Biochemist: This site on the flagellar assembly factor FliW mixes aromatic and aliphatic side chains with charged groups and exposed backbone. How does a nanobody cover the oily parts while satisfying the polar ones?

The target sequence is: MNTCATIEAVEATDVSDLEPLPVQSENVIQFPLGILGFEKIKRFALLESPQELPFRWLQVIDQPNLAFLVLPATQFLPSYQPDVPADDVKFLGISQPEDALLFNIVTLRPGGVSTVNLKGPVVINRFTLKAKQVVLANAAEYSVQHPLTKTI

The starting nanobody is: QVQLVESGGGSVQAGGSLRLSCAASGNTSDILMLGWFRQAPGKEREGVAALIPVFGRTYYADSVKGRFTVSLDNAKNTVYLQMNSLKPEDTALYYCAAETGDIGAVEFAASTFDYWGQGTQVTVSA

Here is the predicted structure of the unmutated complex.
């Protein structure tokens, strides 16, 4: 099992010329149970910017000042094989693997080693936009603070 | 340990412009977010604008969108607030603040900021 994930460098830029990313209201993602520690927050938007990929922002719609940084760890960690519990699959209405988008929450540590939560990914039904933070059936194999390697 | 020193405050007539500066020193590589808050007399401190240096993502209060621009000079560890089209209701003591926490959620709120400057007064006359 990999102990360190490698991500392409994300270079800090002078933000004087940058504009905030627009929030697209038709892309509201519903979390009926919220996110752990934020259970009362139900409505999110997934925001992308080409210069920030593979990172994305899971933006809280009703609190514009609050967001979660996420990335799809399955695309960067070949040994990561998340096993989503059957009850969560049913809750989300997922019938095929391609129905699901899976994202992992990042804890950003600019002066240190950022980490990713491999035990508790966010799973989104790409068609219904219903989502849940799940605890994997095989969570014991993974860390909530898996280190990320980043090149500056 | 992060130290923050604001400058650039002053008095200006409505419609005018000011640029605030905040020089950061100390363990600045640990900074998650740099931002500006303000407090008018008799009011609670409110967030004005902030940025996340790693991604250049910015936040603005609705009352200042389109008029204020936050920016960072990484080489100088200095965050700026360009304030255009100033209104009398922008009159306040403006604080620079820094957040160095390591949490999974990213939030622009006074309660999440660890370090604060002394403040610089901005006064906008009608």
């Amino acid at each position: 099992m990999n102990t360190c994930a490698t991500i392409e460098a994300v270079e800090a830029t002078d933000v004087s010329d940058l504009e905030p990313l627009p929030v697209q209201s038709e892309n509201v993602i519903q979390f009926p149970l919220g996110i752990l520690g934020f259970e009362k927050i139900k409505r999110f938007a997934l925001l992308e910017s080409p210069q920030e990929l593979p990172f994305r922002w899971l933006q809280v719609i009703d609190q514009p000042n609050l967001a979660f940084l996420v990335l799809p760890a399955t695309q960067f960690l070949p040994s990561y094989q998340p096993d989503v519990p059957a009850d969560d699959v049913k809750f989300l209405g997922i019938s095929q693997p391609e129905d699901a988008l899976l994202f992992n929450i990042v804890t950003l540590r600019p002066g240190g080693v950022s980490t990713v939560n491999l035990k508790g990914p966010v799973v989104i039904n790409r068609f219904t936009l219903k989502a849940k933070q799940v605890v994997l059936a095989n969570a014991a194999e993974y860390s909530v603070q898996h280190p990320l390697t980043k090149t500056i | 340990q992060v130290q923050l020193v604001e400058s650039g405050g002053g008095s200006v007539q409505a419609g005018g412009s000011l640029r605030l500066s905040c020089a950061a020193s100390g363990n600045t590589s640990d900074i998650l977010m740099l931002g500006w808050f303000r407090q008018a007399p008799g009011k609670e401190r409110e967030g004005v604008a902030a940025l996340i240096p790693v991604f250049g993502r910015t936040y603005y209060a609705d009352s200042v969108k389109g008029r204020f621009t936050v920016s960072l000079d990484n080489a100088k560890n200095t965050v700026y607030l360009q304030m255009n089209s100033l209104k009398p209701e922008d009159t306040a003591l403006y604080y620079c603040a820094a957040e160095t926490g390591d949490i999974g959620a990213v939030e622009f709120a006074a309660s999440t900021f660890d370090y604060w400057g002394q403040g610089t007064q901005v006064t906008v006359s009608a």

Structural biologist: We can compare substitutions, numbering each chain sequentially rather than by an antibody scheme. However plausible, these structures and binding effects are all computed, not measured.

Biochemist: Round 1 makes L32Y, R57K and G104H in the binder. L32 touches target L108 and P110, R57 touches target W57 and hydrogen-bonds to Q59, and G104 grazes the target's strands.

Structural biologist: Together they are expected to reduce affinity sharply. No reliable pose emerges, so the cause is unclear, and the starting design stays.

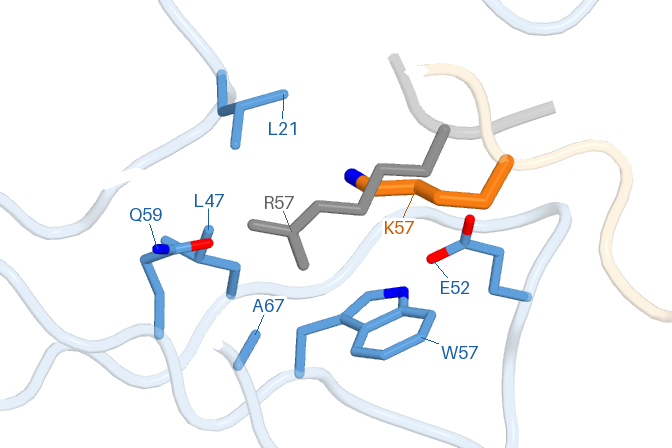
R57K is shown near target E52, W57 and Q59, with the old side chain gray, the new one orange and target residues blue. Throughout, dashed lines are the polar contacts of just the one model drawn; the discussion ignores those that don't recur across predictions.

Biochemist: Round 2 is F55G alone. Binder F55 nestles among the target's E52, F55, W57, L69 and L108.

Structural biologist: That is expected to reduce affinity greatly, leaving no dependable pose. Removing the ring probably uncovers a largely hydrophobic patch.

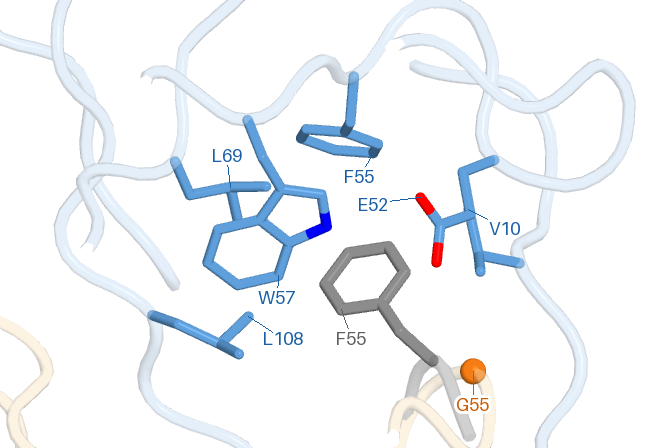
F55G is overlaid on the earlier pose beside target F55, W57 and L69.

Biochemist: Round 3 combines F55G with I103P and F108T. Binder I103 skims target T107 and L108, while F108 hydrogen-bonds through its backbone to target N65.

Structural biologist: This too is expected to reduce affinity steeply, and the binder cannot be placed reliably. F55G alone does as much, so we learn little about the others.

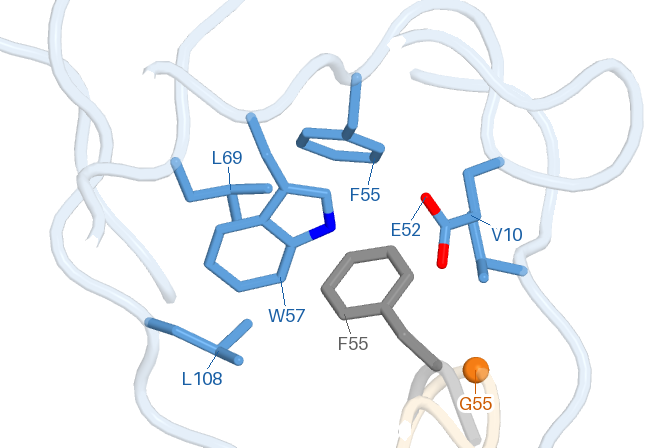
F55G is superimposed on the earlier pose near target W57, L69 and L108.

Biochemist: What about E107L in round 4? The binder's glutamate rests against target L66.

Structural biologist: It is expected to enhance affinity greatly, giving the best design so far. Leucine contacts target N65 and L66, and plausibly suits that nonpolar neighbour better in this setting. Elsewhere, binder I103 gains a backbone hydrogen bond to target L108, and binder D30 and L32 reach target P110 and R109, respectively. Binder S29 loses its bond to target G111, and binder F55 leaves target L108.

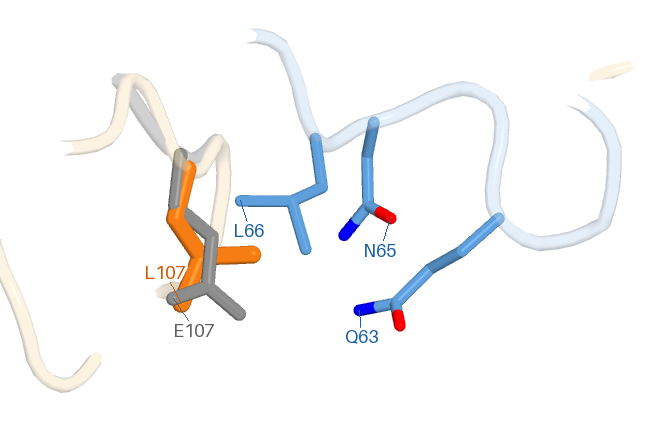
E107L is shown with target Q63, N65 and L66.

Biochemist: Carrying L107 forward, round 5 adds D30N, V54L and F108Y. The old residues meet target P110, I152 and N65, respectively.

Structural biologist: The trio is expected to reduce affinity markedly. Without a trustworthy pose, I cannot single out a cause.

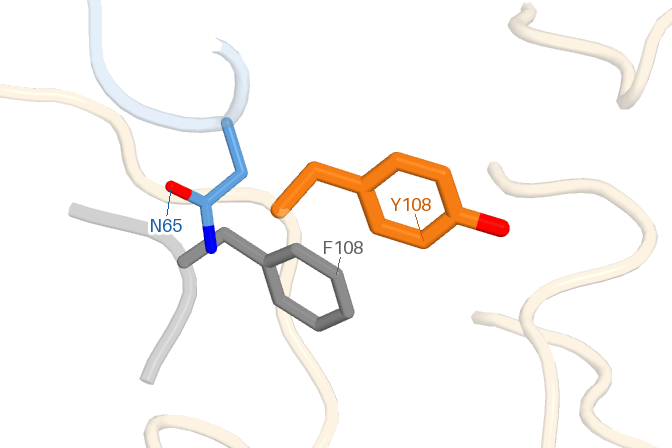
F108Y is shown beside target N65.

Biochemist: Round 6 is I103L. The binder's isoleucine both lies against target L108 and bonds to its backbone.

Structural biologist: The swap is expected to reduce affinity strongly. The hydrogen bond survives, but the packing goes, as do neighbouring contacts with target R109, P110 and I152. Isoleucine's branching near the backbone may help seat this loop.

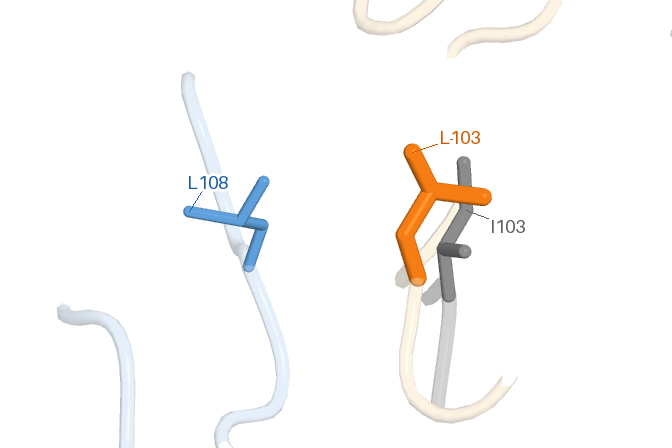
I103L is shown beside target L108.

Biochemist: Round 7 brings L32N, F55N, Y59Q and I103R. Binder L32 and I103 meet the target loop around L108, binder F55 covers the target W57 patch, and Y59 brushes target P64 and N65.

Structural biologist: These are expected to reduce affinity severely, with no convincing pose. Losing so much nonpolar surface is a likely reason.

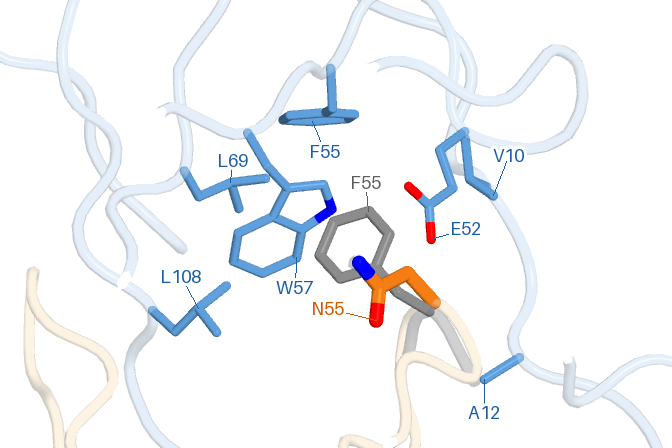
F55N is laid onto the earlier pose near target F55, W57 and L69.

Biochemist: And D102Y in round 8? The binder's aspartate forms a salt bridge with target R109.

Structural biologist: Tyrosine is expected to reduce affinity substantially. It touches target T107 instead, and binder V54 loses target I152. The new contact apparently cannot replace the charge pair.

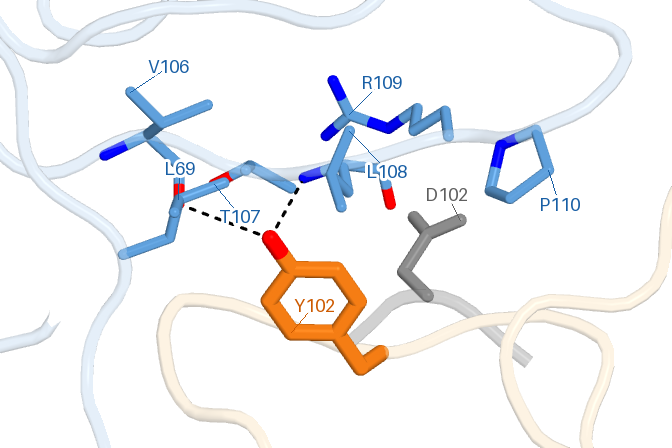
D102Y is shown with target T107, L108 and R109.

Biochemist: Round 9 makes I52F, V54L and F55S. Binder I52 and F55 both contact target W57, and V54 touches target I152.

Structural biologist: The set is expected to reduce affinity greatly, and placement becomes uncertain. Losing the ring at binder position 55 could suffice, judging from round 2.

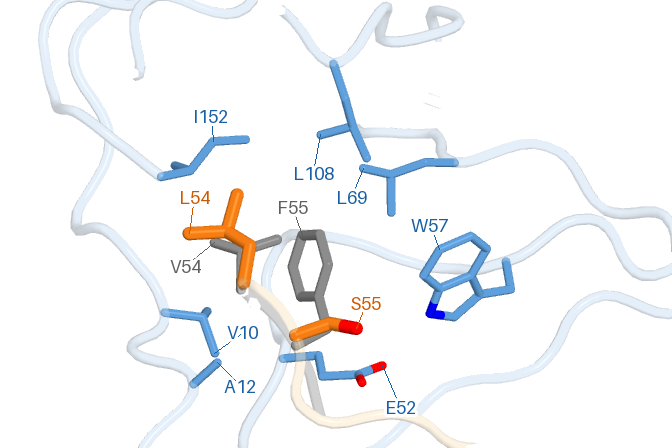
F55S and V54L are overlaid on the earlier pose near target W57, L69 and I152.

Biochemist: Round 10 tries T58F, A105F and F108L. Binder T58 grazes target L18 through P20, A105 sits against target F38 and F68, and F108 bonds to target N65.

Structural biologist: They are expected to reduce affinity considerably. Binder F58 finds no lasting partner, F105 adds target L66, and the new leucine keeps the backbone bonds. Binder D30 and L32 lose contacts with target P110 and R109. Extra bulk might disturb the fit, but the contacts do not settle it.

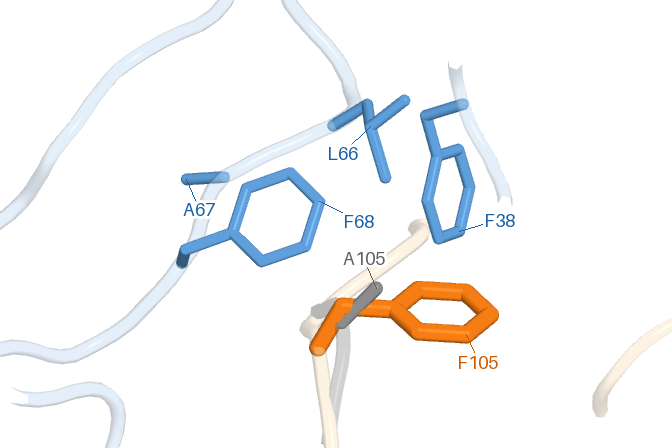
A105F is shown among target F38, L66 and F68.

Biochemist: Round 11 takes I103P alone, at the residue bonded to target L108.

Structural biologist: Proline is expected to reduce affinity sharply. It only skims target T107 and L108, and the pose shifts, restoring several starting contacts. Proline lacks an amide hydrogen and restricts the backbone, which probably explains the lost bond.

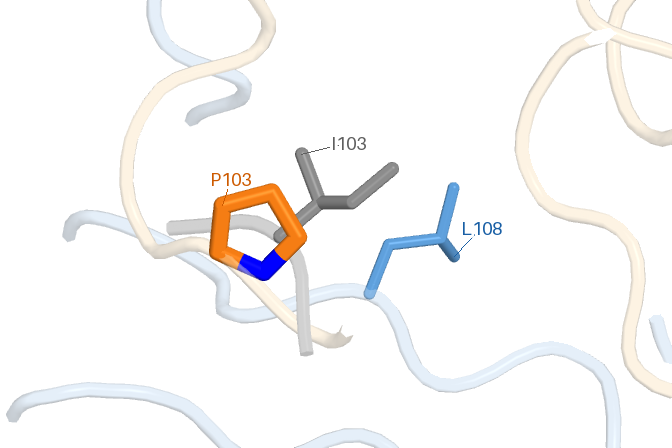
I103P is shown next to target L108.

Biochemist: Round 12 combines R57T, G101K and D102S. Binder R57 lies on target W57, G101 grazes target P110, and D102 pairs with target R109.

Structural biologist: This is expected to reduce affinity, though less drastically. In a shifted pose, binder T57 hydrogen-bonds to target E52, K101 has no stable partner, and S102 makes only glancing contact. The missing salt bridge may be the main cost.

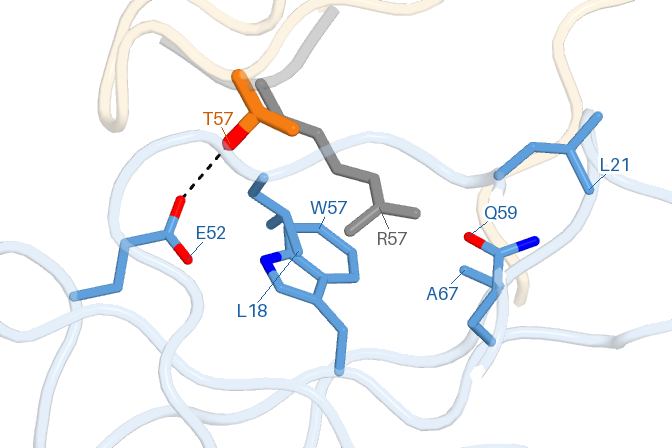
R57T is shown with target E52, W57 and Q59.

Biochemist: Round 13 is F108D, where the binder's backbone bonds to target N65.

Structural biologist: Aspartate is expected to reduce affinity greatly, and no credible pose remains. Backbone contacts do not explain that; perhaps the ring supports the binder's own loop.

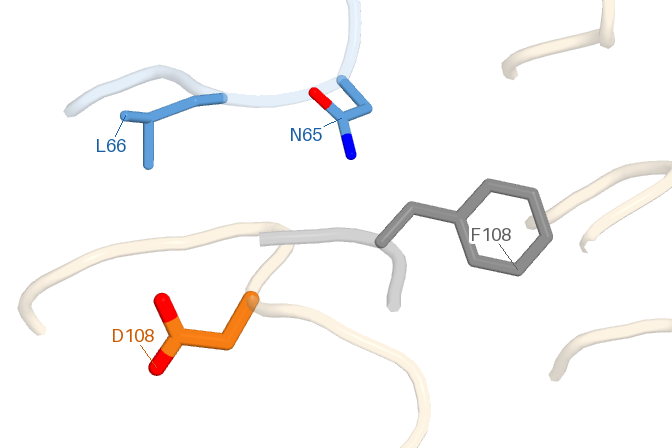
F108D is laid onto the earlier pose beside target N65 and L66.

Biochemist: Round 14 is G56N. The binder's glycine lightly brushes target A12 and L18.

Structural biologist: Affinity is expected to stay about the same, so the E107L variant remains the best design so far. Asparagine makes no persistent contact, suggesting a peripheral position.

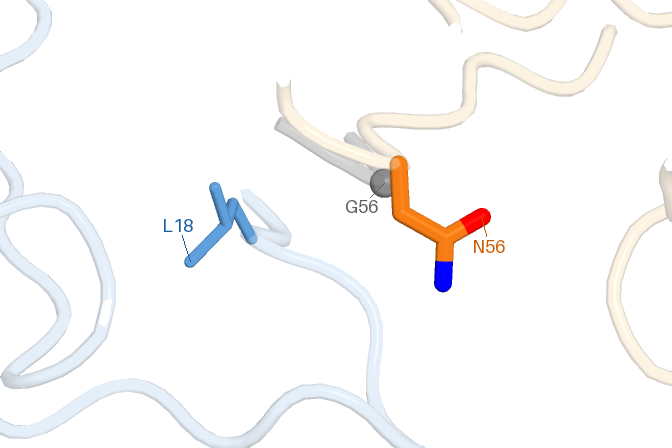
G56N is shown near target L18.

Biochemist: Round 15 makes P53E, F55S, R57S and D102N. Binder P53 has no regular target partner, F55 and R57 touch target W57, and D102 pairs with target R109.

Structural biologist: The combination is expected to reduce affinity heavily, with no reliable pose. Removing both the ring and the aspartate's charge probably contributes.

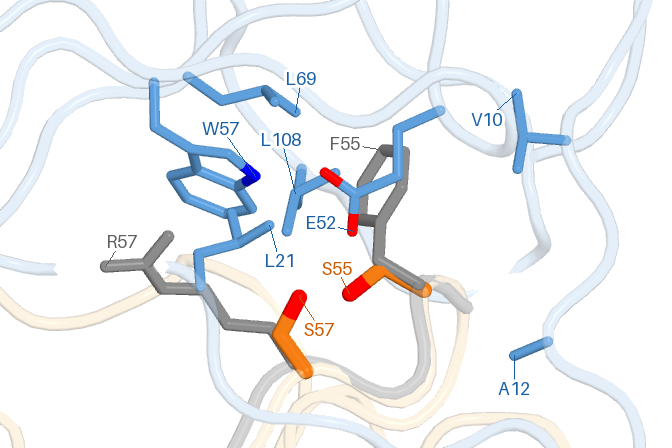
F55S and R57S are superimposed on the earlier pose near target E52, W57 and L69.

Biochemist: Round 16 is L107G. The binder's leucine contacts target N65 and L66.

Structural biologist: Glycine is expected to reduce affinity steeply, leaving the pose unresolved. It offers target L66 no side chain and may loosen the loop.

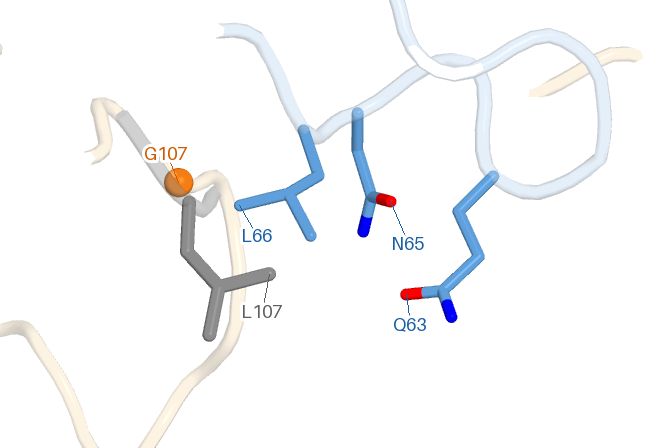
L107G is shown with target Q63, N65 and L66.

Biochemist: Round 17 joins G56N with V106F and T112N. Binder V106 touches target W57 and bonds to the backbone of A67; G56 only grazes the target, and T112 has no consistent contact.

Structural biologist: These are expected to enhance affinity, and all three enter the best design so far. The pose shifts, and binder F106 keeps valine's contacts while reaching target L69 and L108. Neither asparagine engages steadily. Fuller coverage of the hydrophobic patch is the likely reason, although V106F is not tested alone.

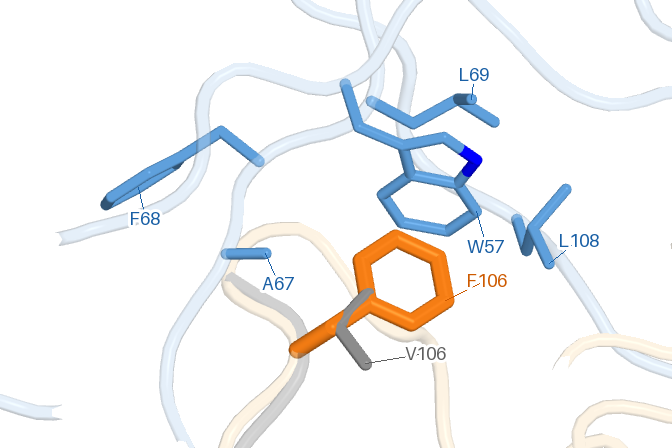
V106F is shown among target W57, A67, L69 and L108.

Biochemist: Round 18 adds M33R, P53V, L107E and A110P. Of the old binder residues, only L107 consistently touches the target, at N65 and L66.

Structural biologist: The group is expected to enhance affinity and is kept. Binder E107 touches target L66 and now hydrogen-bonds to Q63, while the other three make no lasting contact. Given round 4, either glutamate suits this altered setting or the other substitutions offset its cost indirectly.

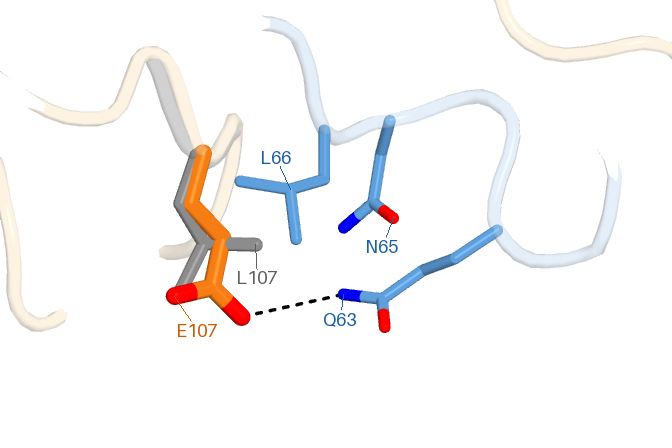
L107E is shown beside target Q63, N65 and L66.

Biochemist: Which design is best overall?

Structural biologist: The one from round 18, with predicted affinity far above the start. It carries M33R, P53V, G56N, V106F, A110P and T112N, with position 107 back to glutamate.

Its sequence is: QVQLVESGGGSVQAGGSLRLSCAASGNTSDILRLGWFRQAPGKEREGVAALIVVFNRTYYADSVKGRFTVSLDNAKNTVYLQMNSLKPEDTALYYCAAETGDIGAFEFAPSNFDYWGQGTQVTVSA

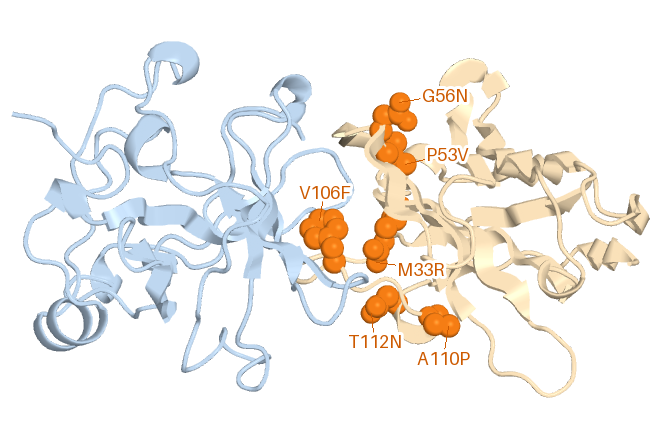
The final complex shows the target in pale blue and the binder in pale orange, with side chains that differ from the start as orange spheres.

Biochemist: So what does this target want from a binder?

Structural biologist: The predictions favor aromatic rings at binder positions 55 and 106 over target W57 and L69, with binder I52 alongside and L32 against the target's L108 to P110 loop. They favor aspartate at binder 102 for target R109, and in the final model binder R57 forms a salt bridge with target E52.

Binder positions 103, 106 and 108 make backbone hydrogen bonds to target L108, A67 and N65, respectively. Side chains seem to matter there too, with isoleucine preferred at 103 and phenylalanine at 108. Binder 107 needs enough side chain to reach target L66, whether leucine or, in a suitable setting, glutamate.

The predictions argue against glycine at binder 55 or 107, leucine or proline at 103, aspartate at 108, and giving up the negative charge at 102.